The target is an acyl carrier protein from Actinomycetes.

Target sequence: MTTQPTDLDTLEKLVIQQIEEETGHQNVTLAGKLNELDMDSLTFSEVLMNLERQLGVGLDLVETFEINRDTSVADLLRAISAEL

Starting binder sequence: NPPMTEEELKENAEKLAGILKEALETSPSEAADSLKRFLKSYLAFQEAFGEPSNDEFIEALKEFLEKLEKAGDDEVYAIINEYIDYFENIVKQ

In silico complex, binder last:
Amino acid sequence: MTTQPTDLDTLEKLVIQQIEEETGHQNVTLAGKLNELDMDSLTFSEVLMNLERQLGVGLDLVETFEINRDTSVADLLRAISAEL
Amino acid sequence: NPPMTEEELKENAEKLAGILKEALETSPSEAADSLKRFLKSYLAFQEAFGEPSNDEFIEALKEFLEKLEKAGDDEVYAIINEYIDYFENIVKQ
């Protein structure tokens, strides 16, 4: 999927897919929290870089989104969507 | 932050070397922009989560970011290769 996502459903699938690929977890849901998915800083940064490549945009989430231990996949999805 | 174990340091260095090698497959400006965003994210998230740390390693990453911020396109690949060598030496120690 090299096209711009036109809706949240498409973006959601990309985000979940990248998280599953980089962490090895399966059946990741929007309610999942990043710290529960063994998402360390290096893995998270790789997920973002891969999403940038797939979306064709730069994502500067550090500048606009405060990530913490309780950040959910849904929170991340909203932050990415706001950047697009 | 608790100190990184030797194994954690090598694991991070090995992954970072791979990321930098992939960046060499893109243009200098694309590589620089991508790596600057990556480094900012890694440094911020590592701090926010209170992850195991190594002062020398973190300082090297900050220096890498600073060099990329100041680099002209003709300097980018040389800087990336410098840090590939740095990370590979950590893996080999």

All structures here are predicted, and every effect on binding is computed from them rather than measured.

## Round 1

Problem: How does the binder fare with K15→R + Y42→H, in helices 1 and 2?

Solution: The pair outperforms the start in silico and becomes the parent sequence. R15 keeps lysine's contacts with target L42 and E46, adding a salt bridge to target D40 and a hydrogen bond to T43. H42 hydrogen-bonds to target S41, where tyrosine packed. Both suit this polar patch, but neither can be credited separately.

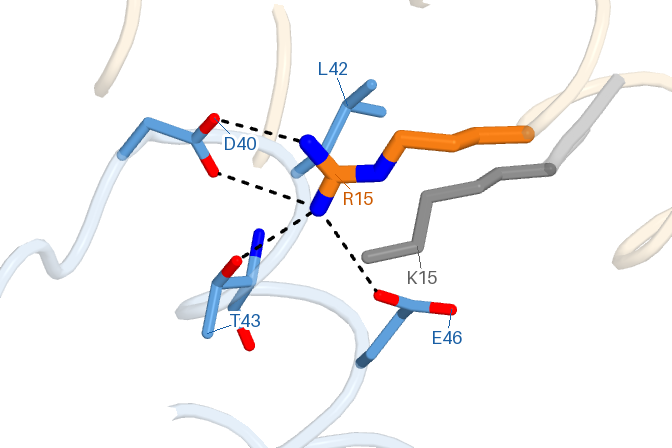
K15→R beside target D40, L42, T43 and E46, with the old side chain gray, the new one orange and target residues blue. These views use one predicted model apiece and draw its polar contacts as dashes; the description keeps to bonds found in a majority of the models.

## Round 2

Problem: What follows from S34→Q + E51→L, in helix 2 and the loop after it?

Solution: These mutations are expected to hurt. Q34 gains packing against target M49. L51 still touches target D40 and S41 but cannot make glutamate's hydrogen bonds to that serine's side chain and backbone, a plausible cost.

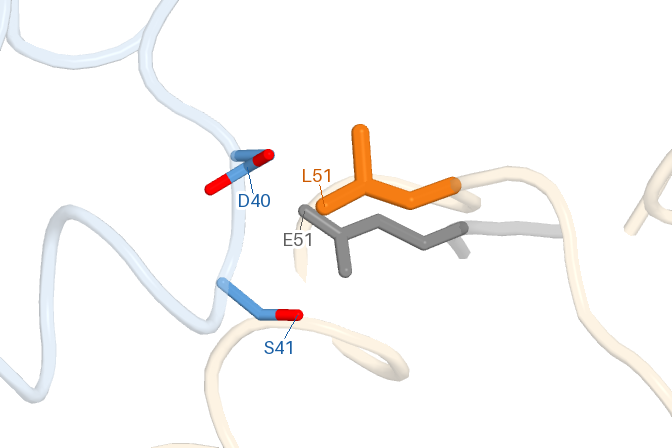
E51→L with target D40 and S41.

## Round 3

Problem: What does G50→Y do in the same loop?

Solution: It underperforms in silico. Tyrosine reaches target R69, where glycine had no steady contact, while binder R15 loses target D40, L42 and T43. The bulky ring may shift how the binder sits.

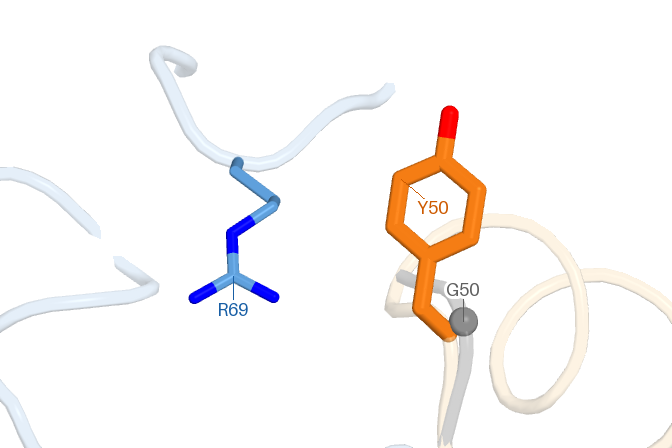
G50→Y with target R69.

## Round 4

Problem: How does N12→I + R15→K + S41→I + H42→E, across helices 1 and 2, compare?

Solution: This set is expected to hurt badly. Binder I12 only grazes target L42, K15 loses target D40 and T43, and I41 trades a hydrogen bond to target S45 for packing. Binder E42 and L16 both let go of target L42. Uncovering that leucine may matter, though no single mutation can be blamed.

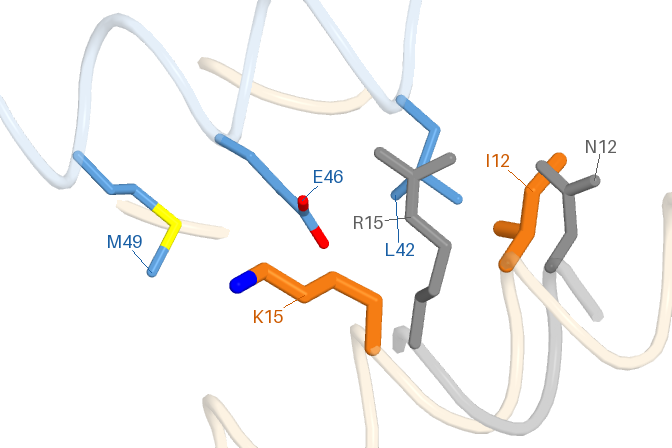
R15→K + N12→I with target L42, E46 and M49, the old binder laid onto the new pose.

## Round 5

Problem: What happens with R15→S alone?

Solution: Predicted binding is about unchanged, and the parent sequence stays. Serine gives up the salt bridges to target D40 and E46 and the hydrogen bond to T43, hardly reaching target L42. Arginine's network therefore seems dispensable, perhaps because exposed charges are nearly as well satisfied by water.

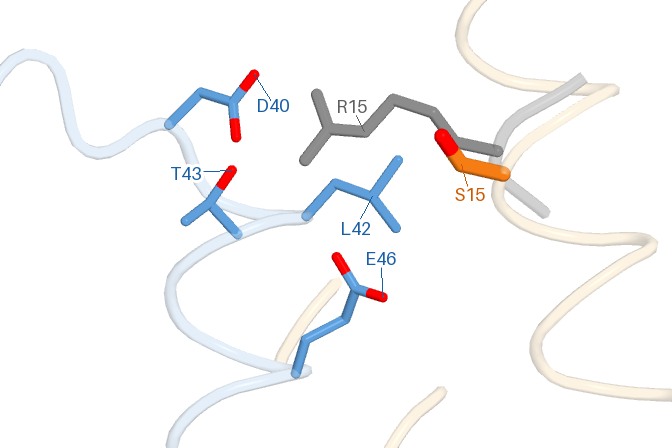
R15→S with target D40, L42, T43 and E46.

## Round 6

Problem: What is the effect of S34→D + F38→R + F49→A + E51→Q, in and just after helix 2?

Solution: The design underperforms by a wide margin in silico. D34 packs against target M49, but R38 loses target L42 and S45 and brings positive charge near target R53. A49 abandons target N68 and R69, and Q51 no longer hydrogen-bonds to target S41. Removing two aromatic rings is a likely, though unisolated, cause.

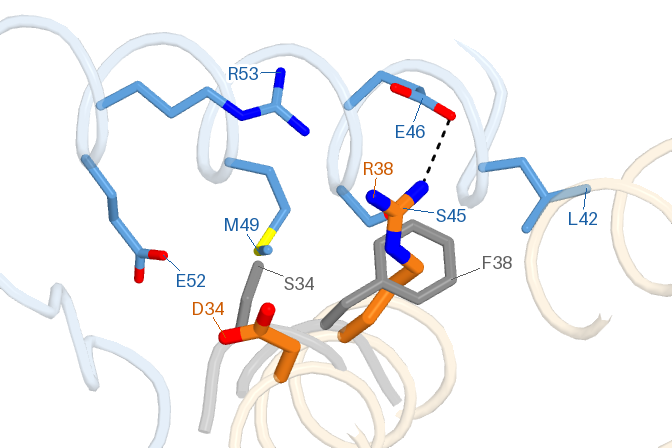
F38→R + S34→D with target L42, S45, E46, M49, E52 and R53.

## Round 7

Problem: Where does R15→T + H42→N leave the binder?

Solution: The combination is expected to hurt. T15 retains only its packing on target L42. Binder N42 preserves the hydrogen bonds to target S41 and S45 but loses that leucine. Since serine was tolerated at 15, suspicion leans toward the smaller side chain at 42.

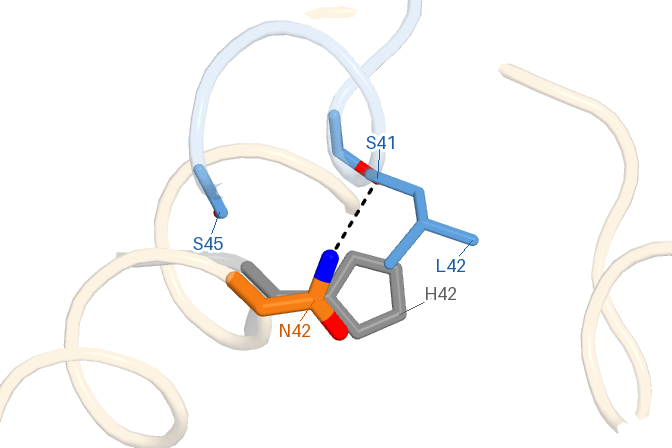
H42→N with target S41, L42 and S45.

## Round 8

Problem: How does the loop respond to G50→D?

Solution: The computed result is level with the parent sequence, which is retained. Aspartate merely brushes target R69 and forms no salt bridge. Glycine is apparently not essential, so tyrosine's earlier cost may reflect its size.

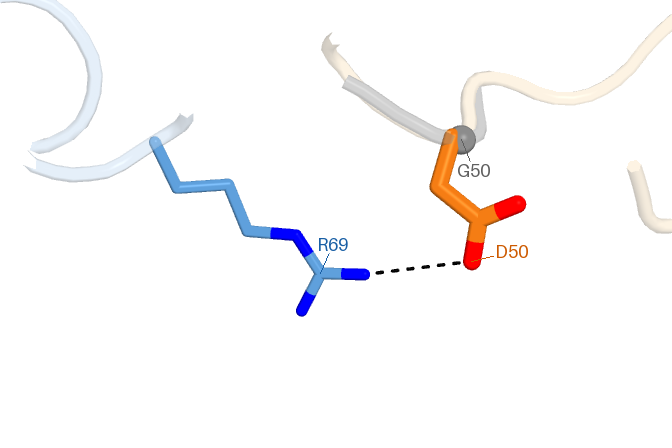
G50→D with target R69.

## Round 9

Problem: What comes of H42→Y + Q46→R, both in helix 2?

Solution: The pair makes little difference in silico and is not kept. Tyrosine replaces histidine's hydrogen bond to target S41 with packing and still covers target L42. Binder R46 leans on target S41, which glutamine scarcely reached. Histidine's hydrogen bond appears replaceable in this setting.

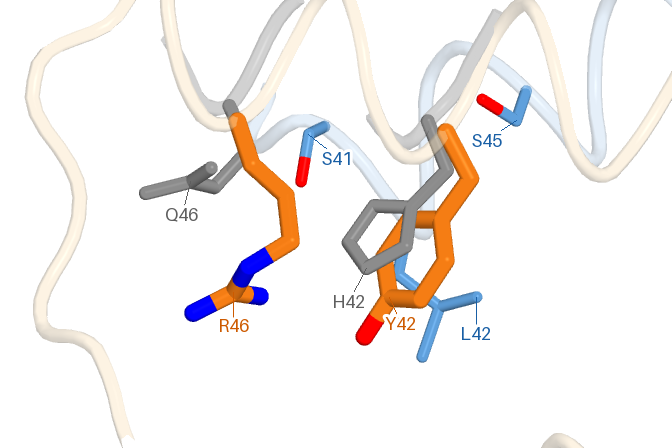
H42→Y + Q46→R with target S41, L42 and S45.

## Round 10

Problem: How does F45→L, in helix 2, affect the design?

Solution: This mutation is expected to help, and it enters the parent sequence. Leucine keeps phenylalanine's packing on target S41, F44 and I67, leaves target D40 and picks up V62. A smaller, branched side chain probably fits this largely hydrophobic patch better than a flat ring.

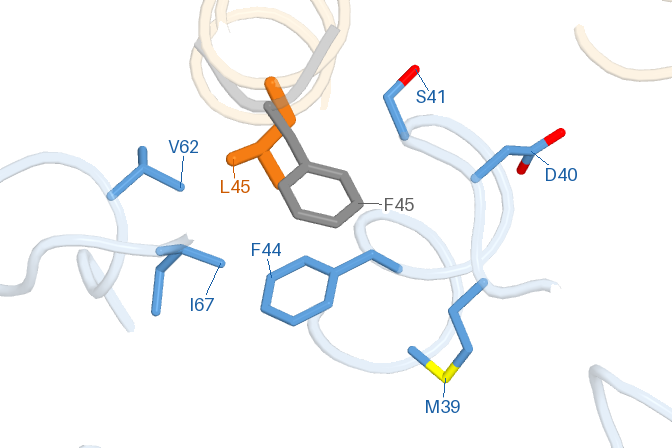
F45→L with target M39, D40, S41, F44, V62 and I67.

## Round 11

Problem: What about R37→S + F38→L in helix 2, together with E56→D + N81→K in helices 3 and 4?

Solution: In silico, the set underperforms. S37 exchanges a salt bridge to target E52 for a hydrogen bond and loses target G58, while L38 no longer reaches target L42. Binder positions 56 and 81 make no steady contact before or after, so the shortened helix 2 side chains are likelier causes.

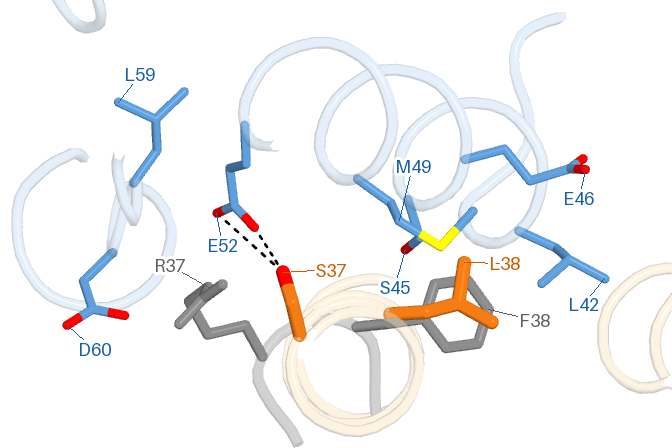
F38→L + R37→S with target L42, S45, E46, M49, E52, L59 and D60.

## Round 12

Problem: What results from Q46→T + F49→S, in helix 2?

Solution: The pair is expected to hurt severely. T46 gains a hydrogen bond to target S41. But where F49 spanned target D40, S41, I67, N68 and R69, serine touches only R69. Binder N12 and R15 also slip off target L42, suggesting that the ring helps hold the whole binder in place.

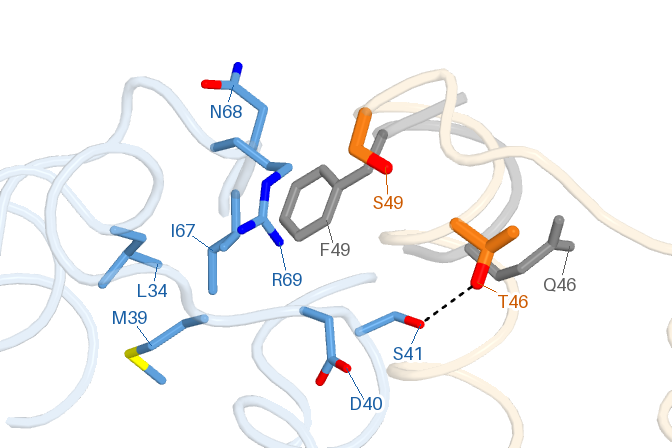
F49→S + Q46→T with target L34, M39, D40, S41, I67, N68 and R69.

## Round 13

Problem: How does A23→V + T26→L + L43→I + A48→R, spanning helix 1, the next loop and helix 2, perform?

Solution: It outperforms the parent sequence in silico, and all four mutations carry forward. V23 makes a new hydrophobic contact with target M49. R48 hydrogen-bonds to the backbone of target I67, a residue alanine only grazed. Binder positions 26 and 43 still make no steady target contact. The new contacts could explain the gain, but neither is tested alone.

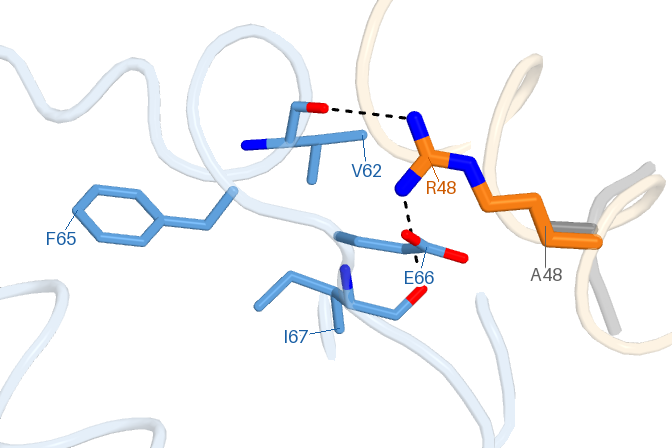
A48→R with target V62, F65, E66 and I67.

## Round 14

Problem: What does R15→K + F38→I + S41→T + R48→K do across helices 1 and 2?

Solution: These substitutions are expected to hurt. K15 loses target D40, T41 swaps its hydrogen bond to target S45 for packing, and K48 adds a salt bridge to target E66. I38 keeps only target M49, giving up L42, S45 and E46. That shrunken footprint is the leading suspect, consistent with the other replacements of binder F38.

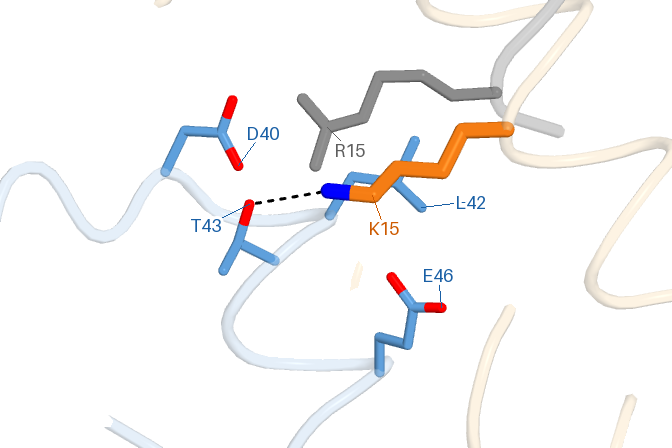
R15→K with target D40, L42, T43 and E46.

## Round 15

Problem: What difference does the hydroxyl of F49→Y make?

Solution: Tyrosine underperforms phenylalanine in silico. It keeps most contacts but loses packing on target I67 and the backbone hydrogen bond with target R69, while binder E51 stops packing on target D40. The hydroxyl may keep the ring from seating properly.

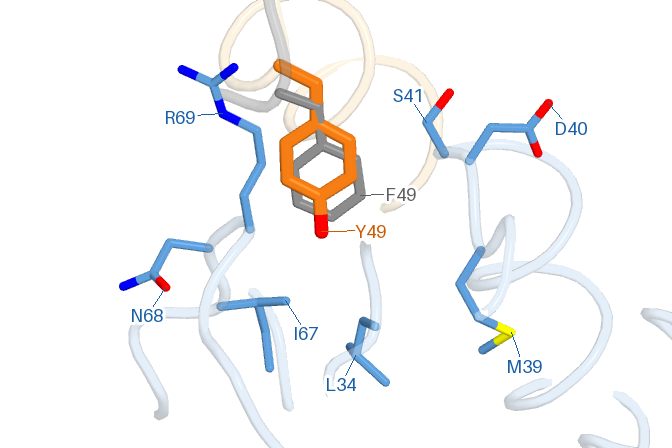
F49→Y with target L34, M39, D40, S41, I67, N68 and R69.

## Round 16

Problem: How does H42→K compare?

Solution: No real change in binding is predicted, so histidine stays. Lysine reproduces the hydrogen bonds to target S41 and S45, and its long carbon chain packs on target S41 and L42. Covering that leucine seems to matter more than having a ring.

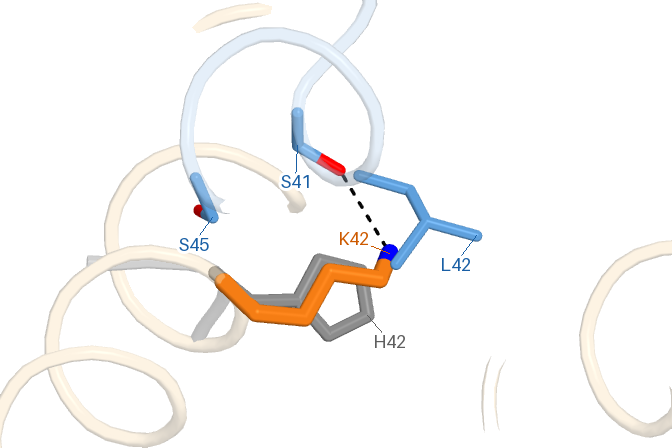
H42→K with target S41, L42 and S45.

## Round 17

Problem: What follows from I19→N + K40→Q, in helices 1 and 2?

Solution: The pair is expected to hurt. N19 trades packing on target E46 and M49 for hydrogen bonds to target E22, E46 and N50, and binder R15 and L16 leave target L42. Q40 loses only a glancing contact with target E63. The new polar bonds probably fail to repay the lost hydrophobic packing.

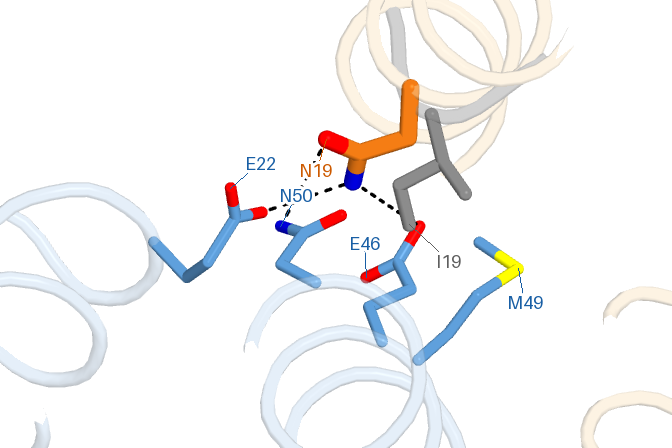
I19→N with target E22, E46, M49 and N50, the old binder laid onto the new pose.

## What this target wants

The best design comes from round 13 and carries K15→R + A23→V + T26→L + Y42→H + L43→I + F45→L + A48→R. It far outperforms the start in silico, with a confidently predicted interface.

Final binder sequence: NPPMTEEELKENAERLAGILKEVLELSPSEAADSLKRFLKSHIALQERFGEPSNDEFIEALKEFLEKLEKAGDDEVYAIINEYIDYFENIVKQ

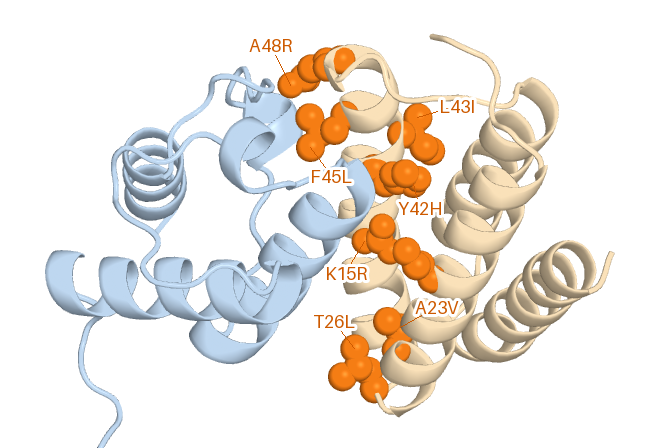
The final complex, with the target pale blue, the binder pale orange and side chains that differ from the start as orange spheres.

The predictions favor hydrophobic coverage of the target helix bearing L42 and M49, supplied by binder L16, I19, V23 and F38. Single mutations give the clearest preferences: leucine over phenylalanine at binder 45, against target F44, V62 and I67, and phenylalanine over tyrosine at binder 49, against the target's I67–R69 loop.

Around this core, the favored design uses binder R37 to pair with target E52, R48 to reach the backbone of target I67, and E51 to hydrogen-bond with target S41, though none is tested alone. Binder 42 accepts histidine, lysine or apparently tyrosine, all of which cover target L42. Binder 15 tolerates serine despite arginine's many contacts.

The predictions argue against a bulky ring at binder 50 and, with less certainty because those mutations come in groups, against replacing F38, shrinking F49 or making position 19 polar.